The target was a lasso peptide biosynthesis PqqD family chaperone from Actinomycetes.

Target sequence: MMLALPREVVLTETESGAVLLNERDGRFWRLNGSGTVALRLLLEGRTPQEAAERLSGGERFRERALADVRGLVDALRAAGLVVVR

Starting nanobody, numbered sequentially rather than by an antibody scheme: QWQLVESGGGLVQAGGSLRLSCTASGRTVSSLNVGWYRQTAGNEREWVAYIDRDGFTIYADSVKGRFTISRDNAKNTVYLQMNSLKPEDTAVYYCAANDFPLYIPINPSEWDSWGQGTPVTVSS

In silico complex, binder last:
């Protein structure tokens, strides 16, 4: 899976996470620190499984982390804040 | 599964202060993202502030410097301290929560759990 930002969407990293802003309509979402790491890895071409491994720090919570990462991708796609290439 | 109850609204003169409370039951408030919204008649709910699961806070420009959101885990409650109130702050205030682990949408349509609302009237 390869994610990209639509041209109207800007990602701005902050000290505590990131903001995704749609410059066409002014809609924005905040990502927390873990969400920022996950999205950055996915935009770099990593898999949801790889992002989940980074967030969980091990195997004990990997399934929950994977569900969270997949939920993030689904929500961002539904909101038009990312696309799949 | 969880419920939210707002309290603390009322009538106050311009320049005054109120503290709103949002108490959660059925879930620990530290596991939730909690936001405050306000609504005037005939309009959509307007975002005011939120506090995420990690304790990070953010405010709408119209309330920055006047409103403070905070969380008391022992009481399972989120507070909105409203200072220097203006007549344009008059609205019904709602708290809302979600448990999204990685993000917080600002649009009210993305929030599933809402309190019943607490009216705030600021007179001149």
């Amino acid at each position: 899976m390869m994610l990209a930002l639509p041209r109207e969407v800007v990602l701005t990293e902050t000290e505590s996470g990131a903001v995704l802003l749609n410059e066409r309509d002014g809609r924005f979402w905040r990502l927390n620190g873990s969400g920022t790491v996950a999205l950055r890895l996915l935009l770099e071409g990593r898999t949801p499984q790889e992002a989940a491994e980074r967030l969980s720090g091990g195997e004990r919570f990997r399934e929950r982390a994977l569900a969270d990462v997949r939920g993030l991708v689904d929500a961002l796609r539904a909101a038009g804040l990312v696309v799949v290439r | 599964q969880w419920q939210l109850v707002e309290s603390g609204g009322g009538l106050v003169q311009a320049g005054g202060s109120l503290r709103l409370s949002c108490t959660a039951s059925g879930r620990t408030v530290s596991s939730l993202n909690v936001g405050w919204y306000r609504q005037t008649a005939g309009n959509e709910r307007e975002w005011v502030a939120y506090i995420d699961r990690d304790g990070f806070t953010i405010y709408a420009d119209s309330v920055k410097g006047r409103f403070t959101i905070s969380r008391d885990n022992a009481k399972n409650t989120v507070y909105l301290q409203m200072n220097s109130l203006k007549p344009e702050d008059t609205a019904v205030y709602y708290c809302a929560a979600n448990d999204f682990p990685l993000y917080i949408p600002i649009n009210p349509s993305e929030w599933d759990s809402w309190g019943q609302g607490t009216p705030v009237t600021v007179s001149s």

All structures and binding outcomes were computed, and none was measured experimentally.

## Candidate 1

Carrying P101G/I104L, the binder was predicted to attach less firmly than the starting design, which remained the baseline. Binder Pro101 had rested against target Asp68 and formed a backbone hydrogen bond to target Asn32, while binder Ile104 had paired backbone to backbone with target Arg30. The variant had no reliable pose. Glycine may have loosened the CDR3 loop, but its effect was not isolated.

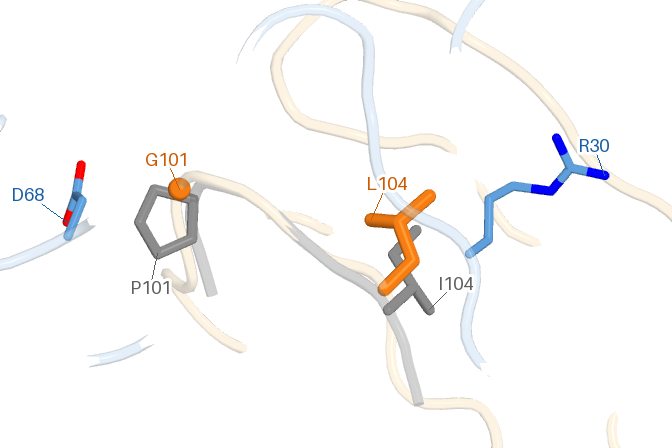
P101G/I104L near target Arg30 and Asp68, with old side chains in gray, new ones in orange and target residues in blue. Only one of the repeated predictions is pictured each time, with dashes for its possible hydrogen bonds; a bond that most other predictions lack is treated as absent in the text.

## Candidate 2

With P101S/L102G/I104V in place, the modelled binder engaged the target less well than the baseline did. Binder Leu102 had shared a backbone hydrogen bond with target Asn32 and filled a pocket lined by Ser34, Gly35, Leu55, Asp68, Val69 and Leu72. Removing this side chain and the adjacent proline ring plausibly left the loop too mobile. No dependable pose emerged, and the replacements were dropped.

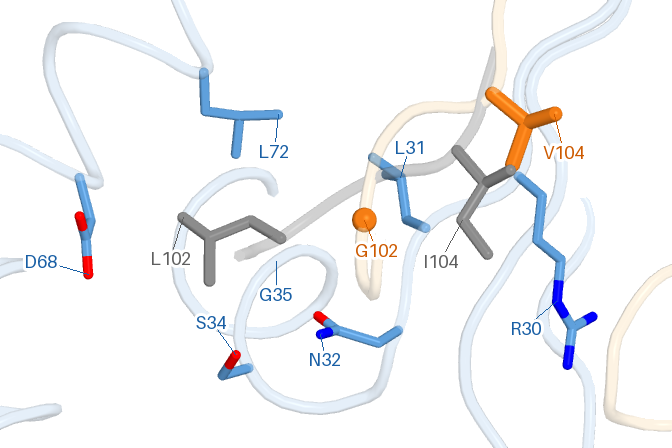
L102G/I104V with target Arg30, Asn32, Gly35 and Leu72.

## Candidate 3

The binding outlook for D52R/Y103A/I104D was predicted to be negative, and the baseline stood. Binder Asp52 had formed a salt bridge with target Arg30, and binder Tyr103 had lain against target Trp29, Leu72 and Ala75. Arginine probably introduced repulsion, alanine removed the aromatic ring, and aspartate put a charge at the backbone pairing with Arg30. Any of these could explain why the variant's placement was uncertain.

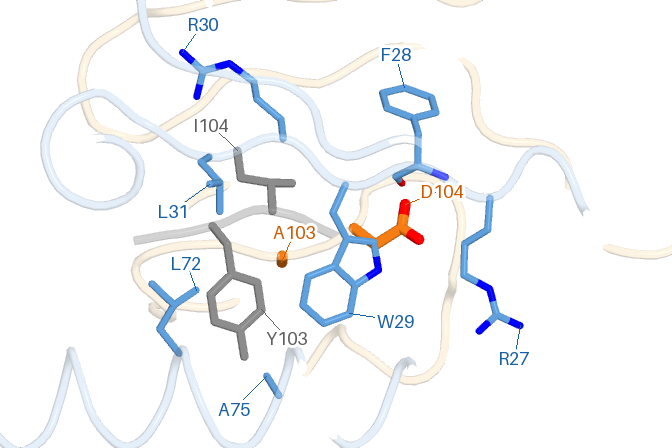
Y103A/I104D laid onto the earlier design's pose, with target Trp29, Arg30, Leu72 and Ala75.

## Candidate 4

What V29I/L102V/I106A did was reduce predicted binding, so it was not kept. Binder Val29, in CDR1, had made no consistent contact. The likelier causes lay in CDR3, where valine shortened the side chain facing target Gly35 and Leu72, and alanine removed most of the one touching target Phe28. The complex could not be modelled with confidence.

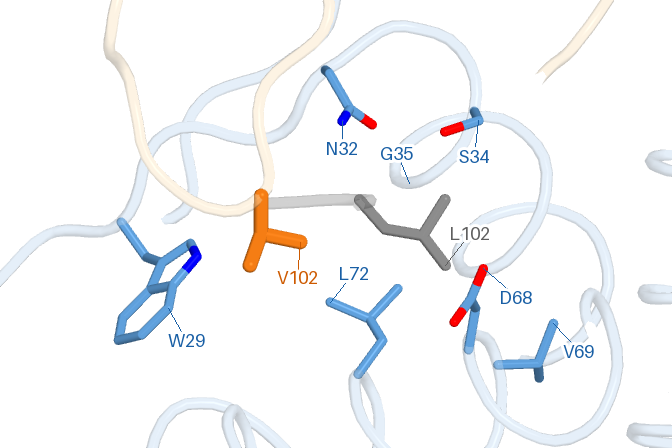
L102V among target Asn32, Gly35, Asp68 and Leu72.

## Candidate 5

The I106M variant was assessed next, and its computed binding was stronger than the baseline's. Like isoleucine, binder Met106 lay against target Phe28, so the contacts alone did not explain the gain. The flexible side chain may have fitted the ring more comfortably in this version of the loop. This variant became the baseline.

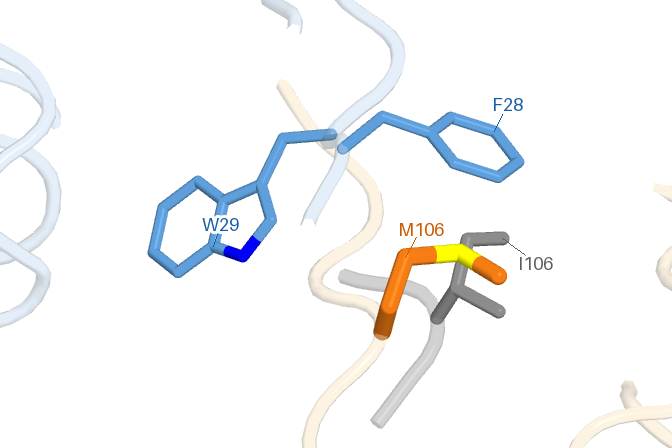
I106M beside target Phe28 and Trp29.

## Candidate 6

Carrying F56Y/I58M, the binder was expected to attach more firmly, and both CDR2 replacements were retained. Binder Phe56 had touched target Ser16 and Arg30, whereas Tyr56 kept only Ser16. Binder Ile58 had leaned on target Phe28, whereas Met58 only grazed Phe28 and Arg30. Binder Tyr50 sat against Arg30 in the variant, suggesting a useful rearrangement around that arginine, although neither replacement could be credited alone.

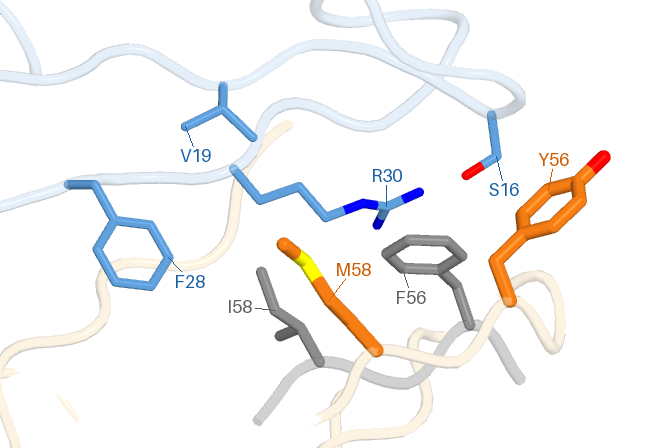
F56Y/I58M with target Ser16, Val19, Phe28 and Arg30.

## Candidate 7

With Y50V/L102V/E110S in place, predicted engagement was far worse than the baseline's, and the candidate was discarded. Binder Tyr50 had both contacted and hydrogen-bonded to target Arg30, binder Leu102 had occupied the pocket, and binder Glu110 had touched target Trp29. Shortening all three probably removed support at several points, and no convincing pose remained.

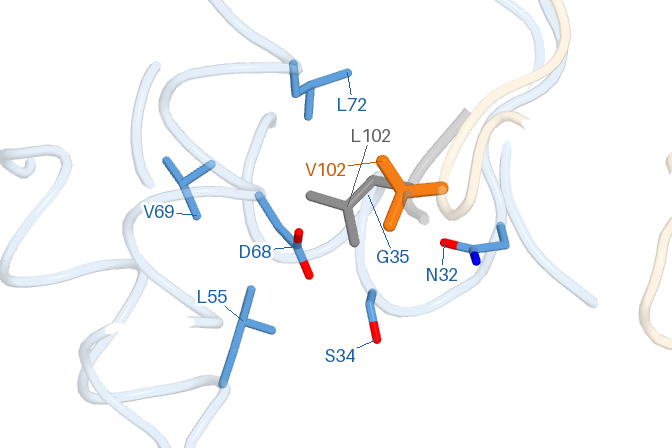
L102V facing target Ser34, Gly35, Leu55 and Val69.

## Candidate 8

The computed binding outlook for Y50Q/Y56D/M106F was roughly neutral, leaving the baseline unchanged. Binder Gln50 lost the tyrosine's hydrogen bond and only brushed target Arg30, while binder Asp56 still met target Ser16. Binder Phe106 stayed against target Phe28 and added a hydrogen bond between their backbones. That gain may have offset the loss at Arg30.

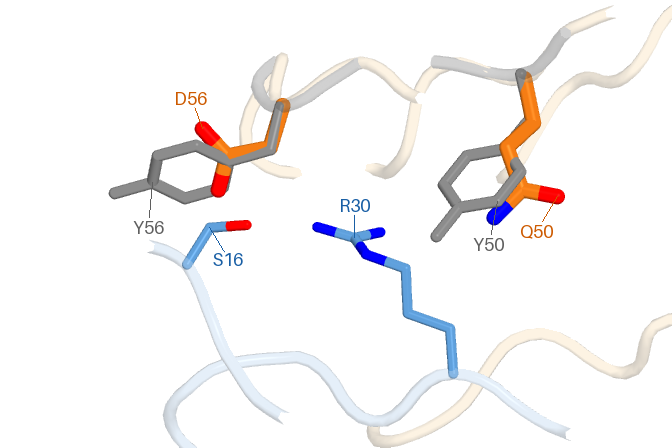
Y50Q/Y56D near target Ser16 and Arg30.

## Candidate 9

The effect of L102D/I104L was to reduce predicted binding sharply, and neither replacement was kept. The original binder residues had paired with the backbone of target Asn32 and Arg30, but the variant found no reliable placement. Aspartate would have brought a negative charge into a partly nonpolar pocket beside target Asp68, a plausible penalty that could not be separated from the effect of I104L.

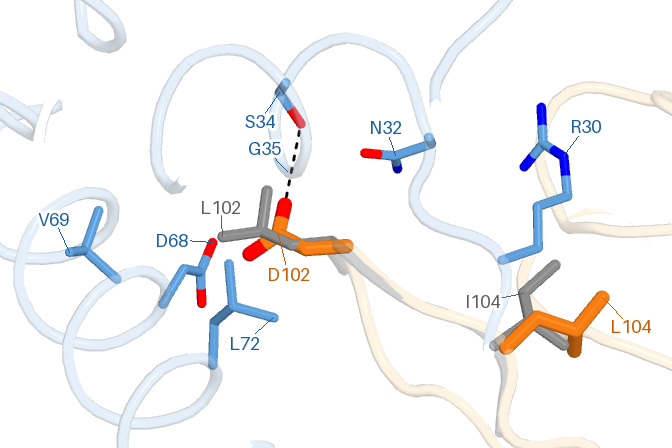
L102D/I104L with target Arg30, Asn32, Asp68 and Leu72.

## Candidate 10

For the D54N/L102V variant, modelled binding was far weaker, and the baseline was retained. Binder Asp54 had made only glancing contact with target Asn32, whereas binder Leu102 had been well embedded. This pointed tentatively to valine, whose branching next to the backbone may have suited the site poorly. There was no trustworthy pose to confirm it.

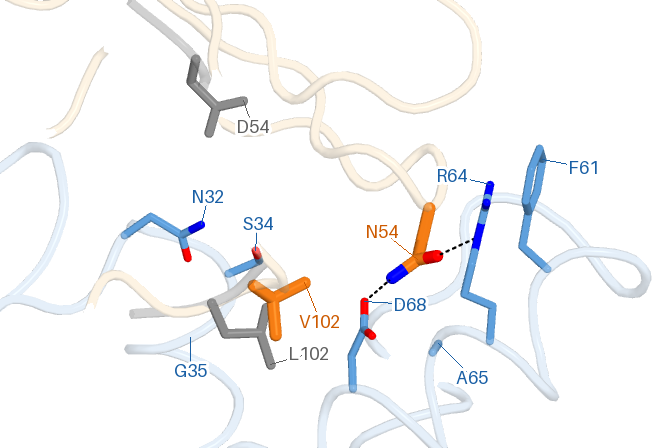
D54N/L102V near target Asn32, Ser34, Arg64 and Asp68.

## Candidate 11

Carrying Y56F/L102R, the binder was predicted to attach much less firmly, and the candidate was set aside. Binder position 56, next to target Ser16, merely regained its starting residue. Arginine at binder position 102 was the likelier reason that no clear pose formed, being long and charged for the space leucine had occupied between target Gly35 and Leu72.

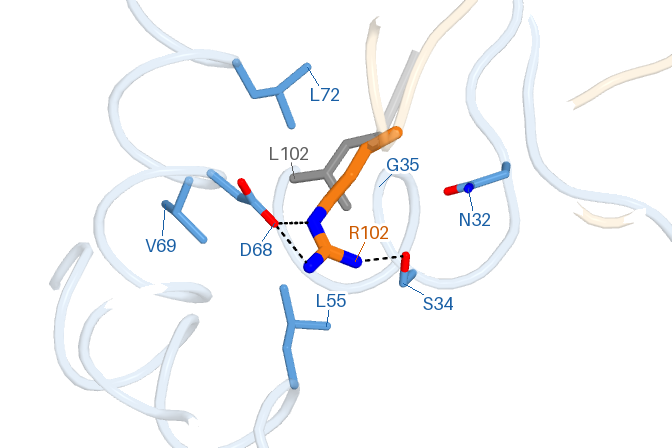
L102R among target Gly35, Leu55, Asp68 and Leu72.

## Candidate 12

With Y56N/Y103W in place, computed engagement of the target was worse, so the baseline stood. Binder Asn56 still touched target Ser16, and binder Trp103 kept the contacts with target Trp29, Leu72 and Ala75 while also reaching Gly71. However, binder Glu110 lost contact with Trp29. The larger ring may have disturbed nearby packing, although Asn56 could also have contributed.

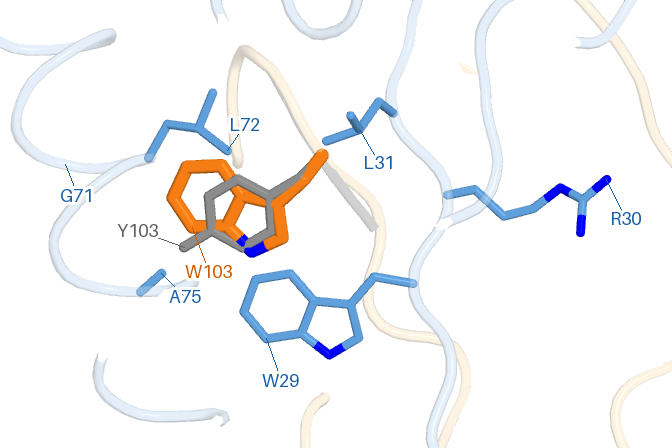
Y103W with target Trp29, Gly71, Leu72 and Ala75.

## Candidate 13

The predicted binding outlook for L102V/M106A was strongly negative, and the pair was dropped. Binder Leu102 and Met106 had held separate parts of CDR3 against the target, at the pocket and at Phe28 respectively. Trimming both may have destabilized the stretch between them, consistent with the lack of a well-defined pose.

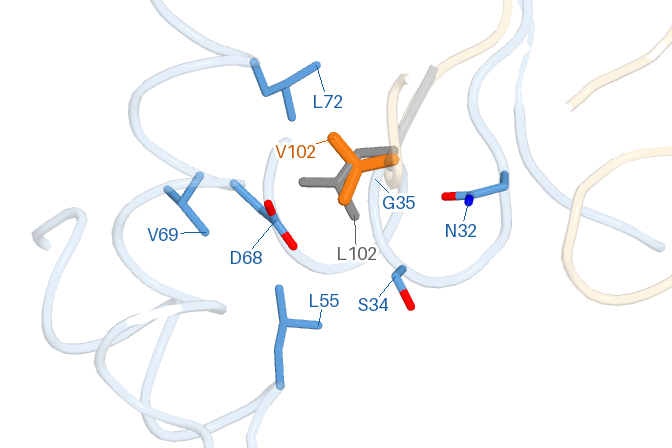
L102V beside target Asn32, Gly35, Val69 and Leu72.

## Candidate 14

What P101Y did was reduce expected binding, so proline stayed. Binder Tyr101 preserved the backbone hydrogen bond to target Asn32 and gained a hydrogen bond to target Arg64, but gave up the packing against Asp68. The new bond apparently did not make up for proline's fit or its restraint on the loop.

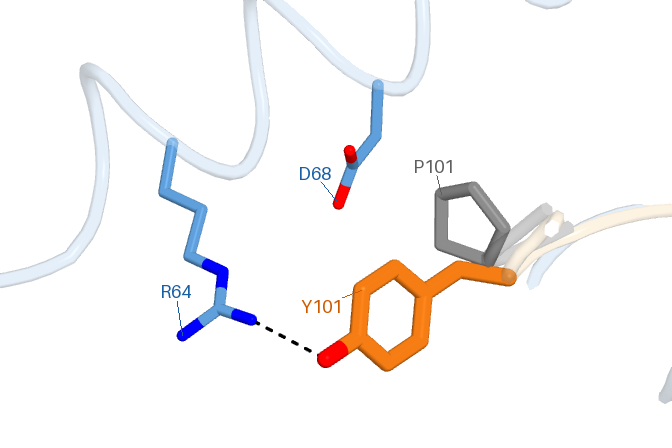
P101Y near target Arg64 and Asp68.

## Candidate 15

When the M106L/N107H variant was assessed, its predicted binding was stronger, and it became the baseline. Binder Leu106 maintained the contact with target Phe28. Binder Asn107 had skimmed target Arg27, whereas His107 had no persistent partner, and binder Glu110 no longer rested on target Trp29. These contacts did not account for the improvement.

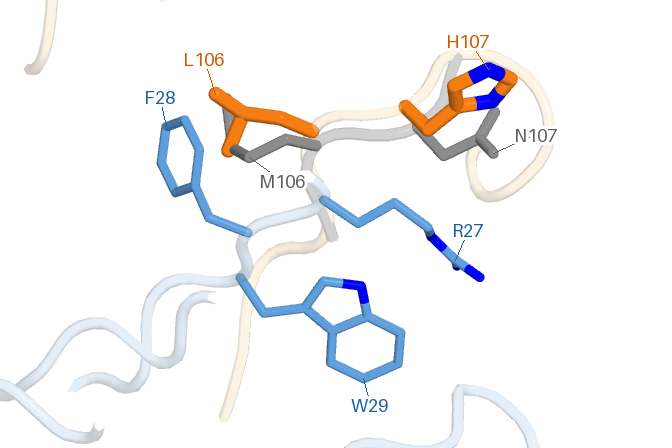
M106L/N107H with target Arg27, Phe28 and Trp29.

## Candidate 16

Carrying Y50M, the binder was modelled as attaching more firmly, and the replacement was carried forward. Binder Met50 lay against target Arg30, as tyrosine had. In addition, binder Met58 and Ile104 now pressed on Arg30, and binder framework residue Trp47 reached target Phe28. The slimmer, more flexible side chain may have let its neighbors settle closer.

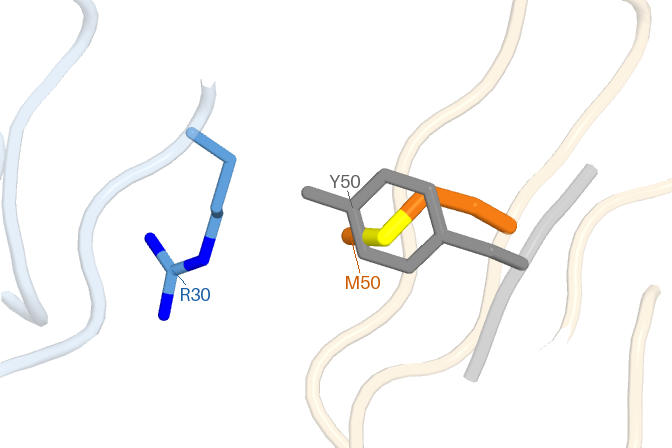
Y50M beside target Arg30.

## Candidate 17

With L102N/I104V/L106I in place, the target was predicted to be engaged better, and all three replacements entered the baseline. The backbone hydrogen bonds from these positions to target Asn32, Arg30 and Phe28 persisted. Binder Asn102 touched only Gly35 of the target pocket, binder Val104 lost the packing against Arg30, and binder Ile106 stayed on Phe28. Binder Asp54 gained a hydrogen bond to Asn32.

Filling the pocket therefore appeared unnecessary. Asparagine is neutral and branches at the same carbon as leucine, which may have suited the site better than glycine, valine or a charged residue, although its contribution was not isolated.

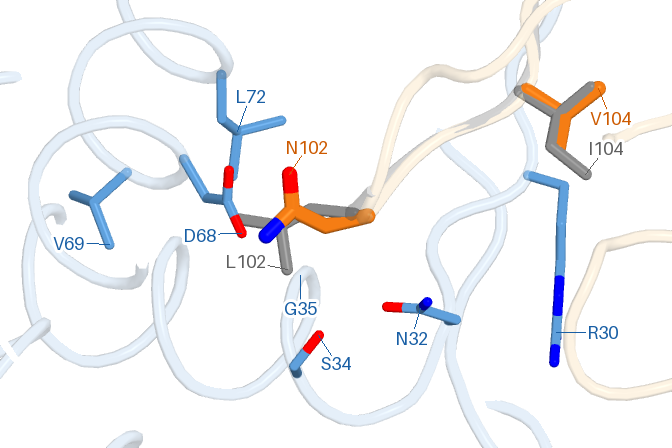
L102N/I104V with target Arg30, Asn32, Ser34 and Gly35.

## Candidate 18

The binding outlook for D52Y/H107F was computed to be strongly negative, and the baseline was kept. Tyrosine could not reproduce the salt bridge from binder Asp52 to target Arg30. Binder His107 by then lay against target Arg27 and made a hydrogen bond to it, which a phenylalanine side chain could not form. Either loss might explain the absence of a credible pose.

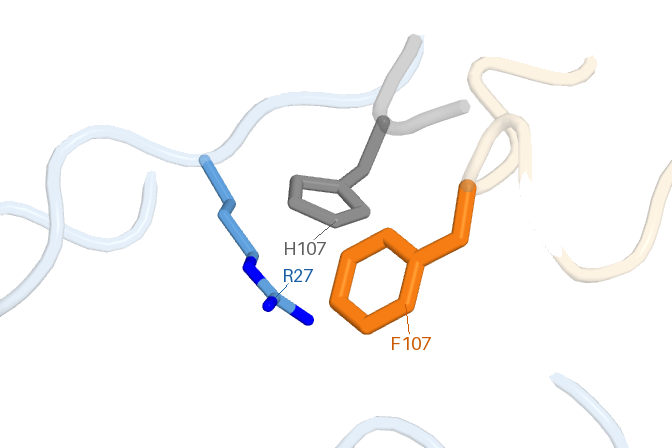
H107F laid onto the earlier design's pose, next to target Arg27.

## Candidate 19

The net effect of Y103M was to reduce predicted binding, so tyrosine was retained. Binder Met103 kept target Trp29 and Ala75 but exchanged Leu72 for Leu31 and Leu76. Binder Asn102 gained hydrogen bonds to target Asn32 and Ser34, yet binder Pro101 left target Asp68, and binder His107 lost its hydrogen bond to target Arg27. The tyrosine ring may have helped position the whole loop.

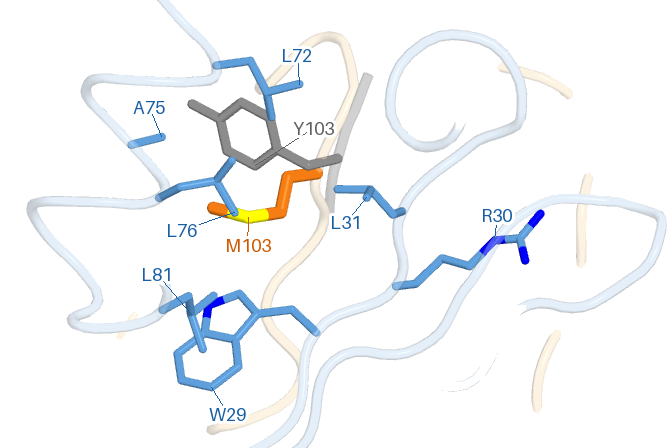
Y103M among target Trp29, Leu31, Leu72, Ala75 and Leu76.

## Final design and interface preferences

The best design overall was candidate 17: QWQLVESGGGLVQAGGSLRLSCTASGRTVSSLNVGWYRQTAGNEREWVAMIDRDGYTMYADSVKGRFTISRDNAKNTVYLQMNSLKPEDTAVYYCAANDFPNYVPIHPSEWDSWGQGTPVTVSS

It differed from the start by Y50M/F56Y/I58M/L102N/I104V/N107H, position 106 having returned to isoleucine. Its predicted binding was far better than that of the start, and its interface was modelled with confidence.

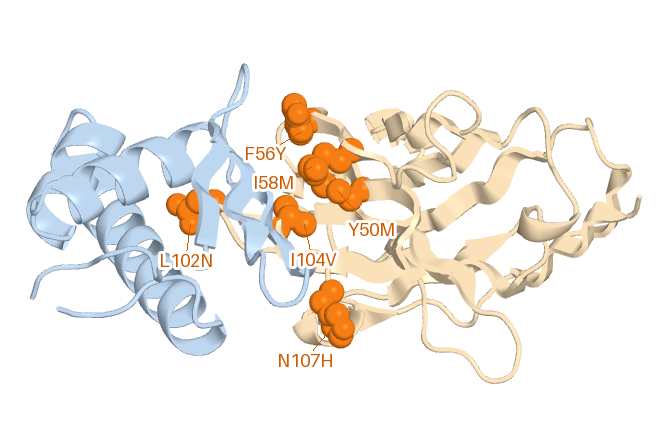
The final complex, with the target in pale blue, the binder in pale orange and side chains that differ from the start as orange spheres.

The predictions favored a CDR3 running along the target's strand, with binder positions 102, 104 and 106 paired to the backbone of target Asn32, Arg30 and Phe28. Single replacements supported binder Pro101 against target Asp68, and binder Tyr103 against target Trp29, Leu72 and Ala75. The better-ranked binders carried leucine or asparagine at 102, isoleucine or valine at 104, and a sizeable hydrophobic residue at 106. Binder Pro105, which was never varied, rested on target Trp29, and binder His107 offered a hydrogen bond to target Arg27.

In CDR2, the predictions favored surrounding target Arg30 with an acidic residue at binder position 52 and packing from Met50, Tyr56 and Met58. Binder Asp54 added a hydrogen bond to target Asn32, and binder Trp47 helped cover target Phe28.

The predictions disfavored tyrosine at binder position 101 and methionine at 103, even though both made new contacts. They also disfavored candidates with glycine, valine or a charge at 102, alanine or tryptophan at 103, leucine or aspartate at 104, alanine at 106, or no aspartate at 52, although those replacements were seen only in combination with others.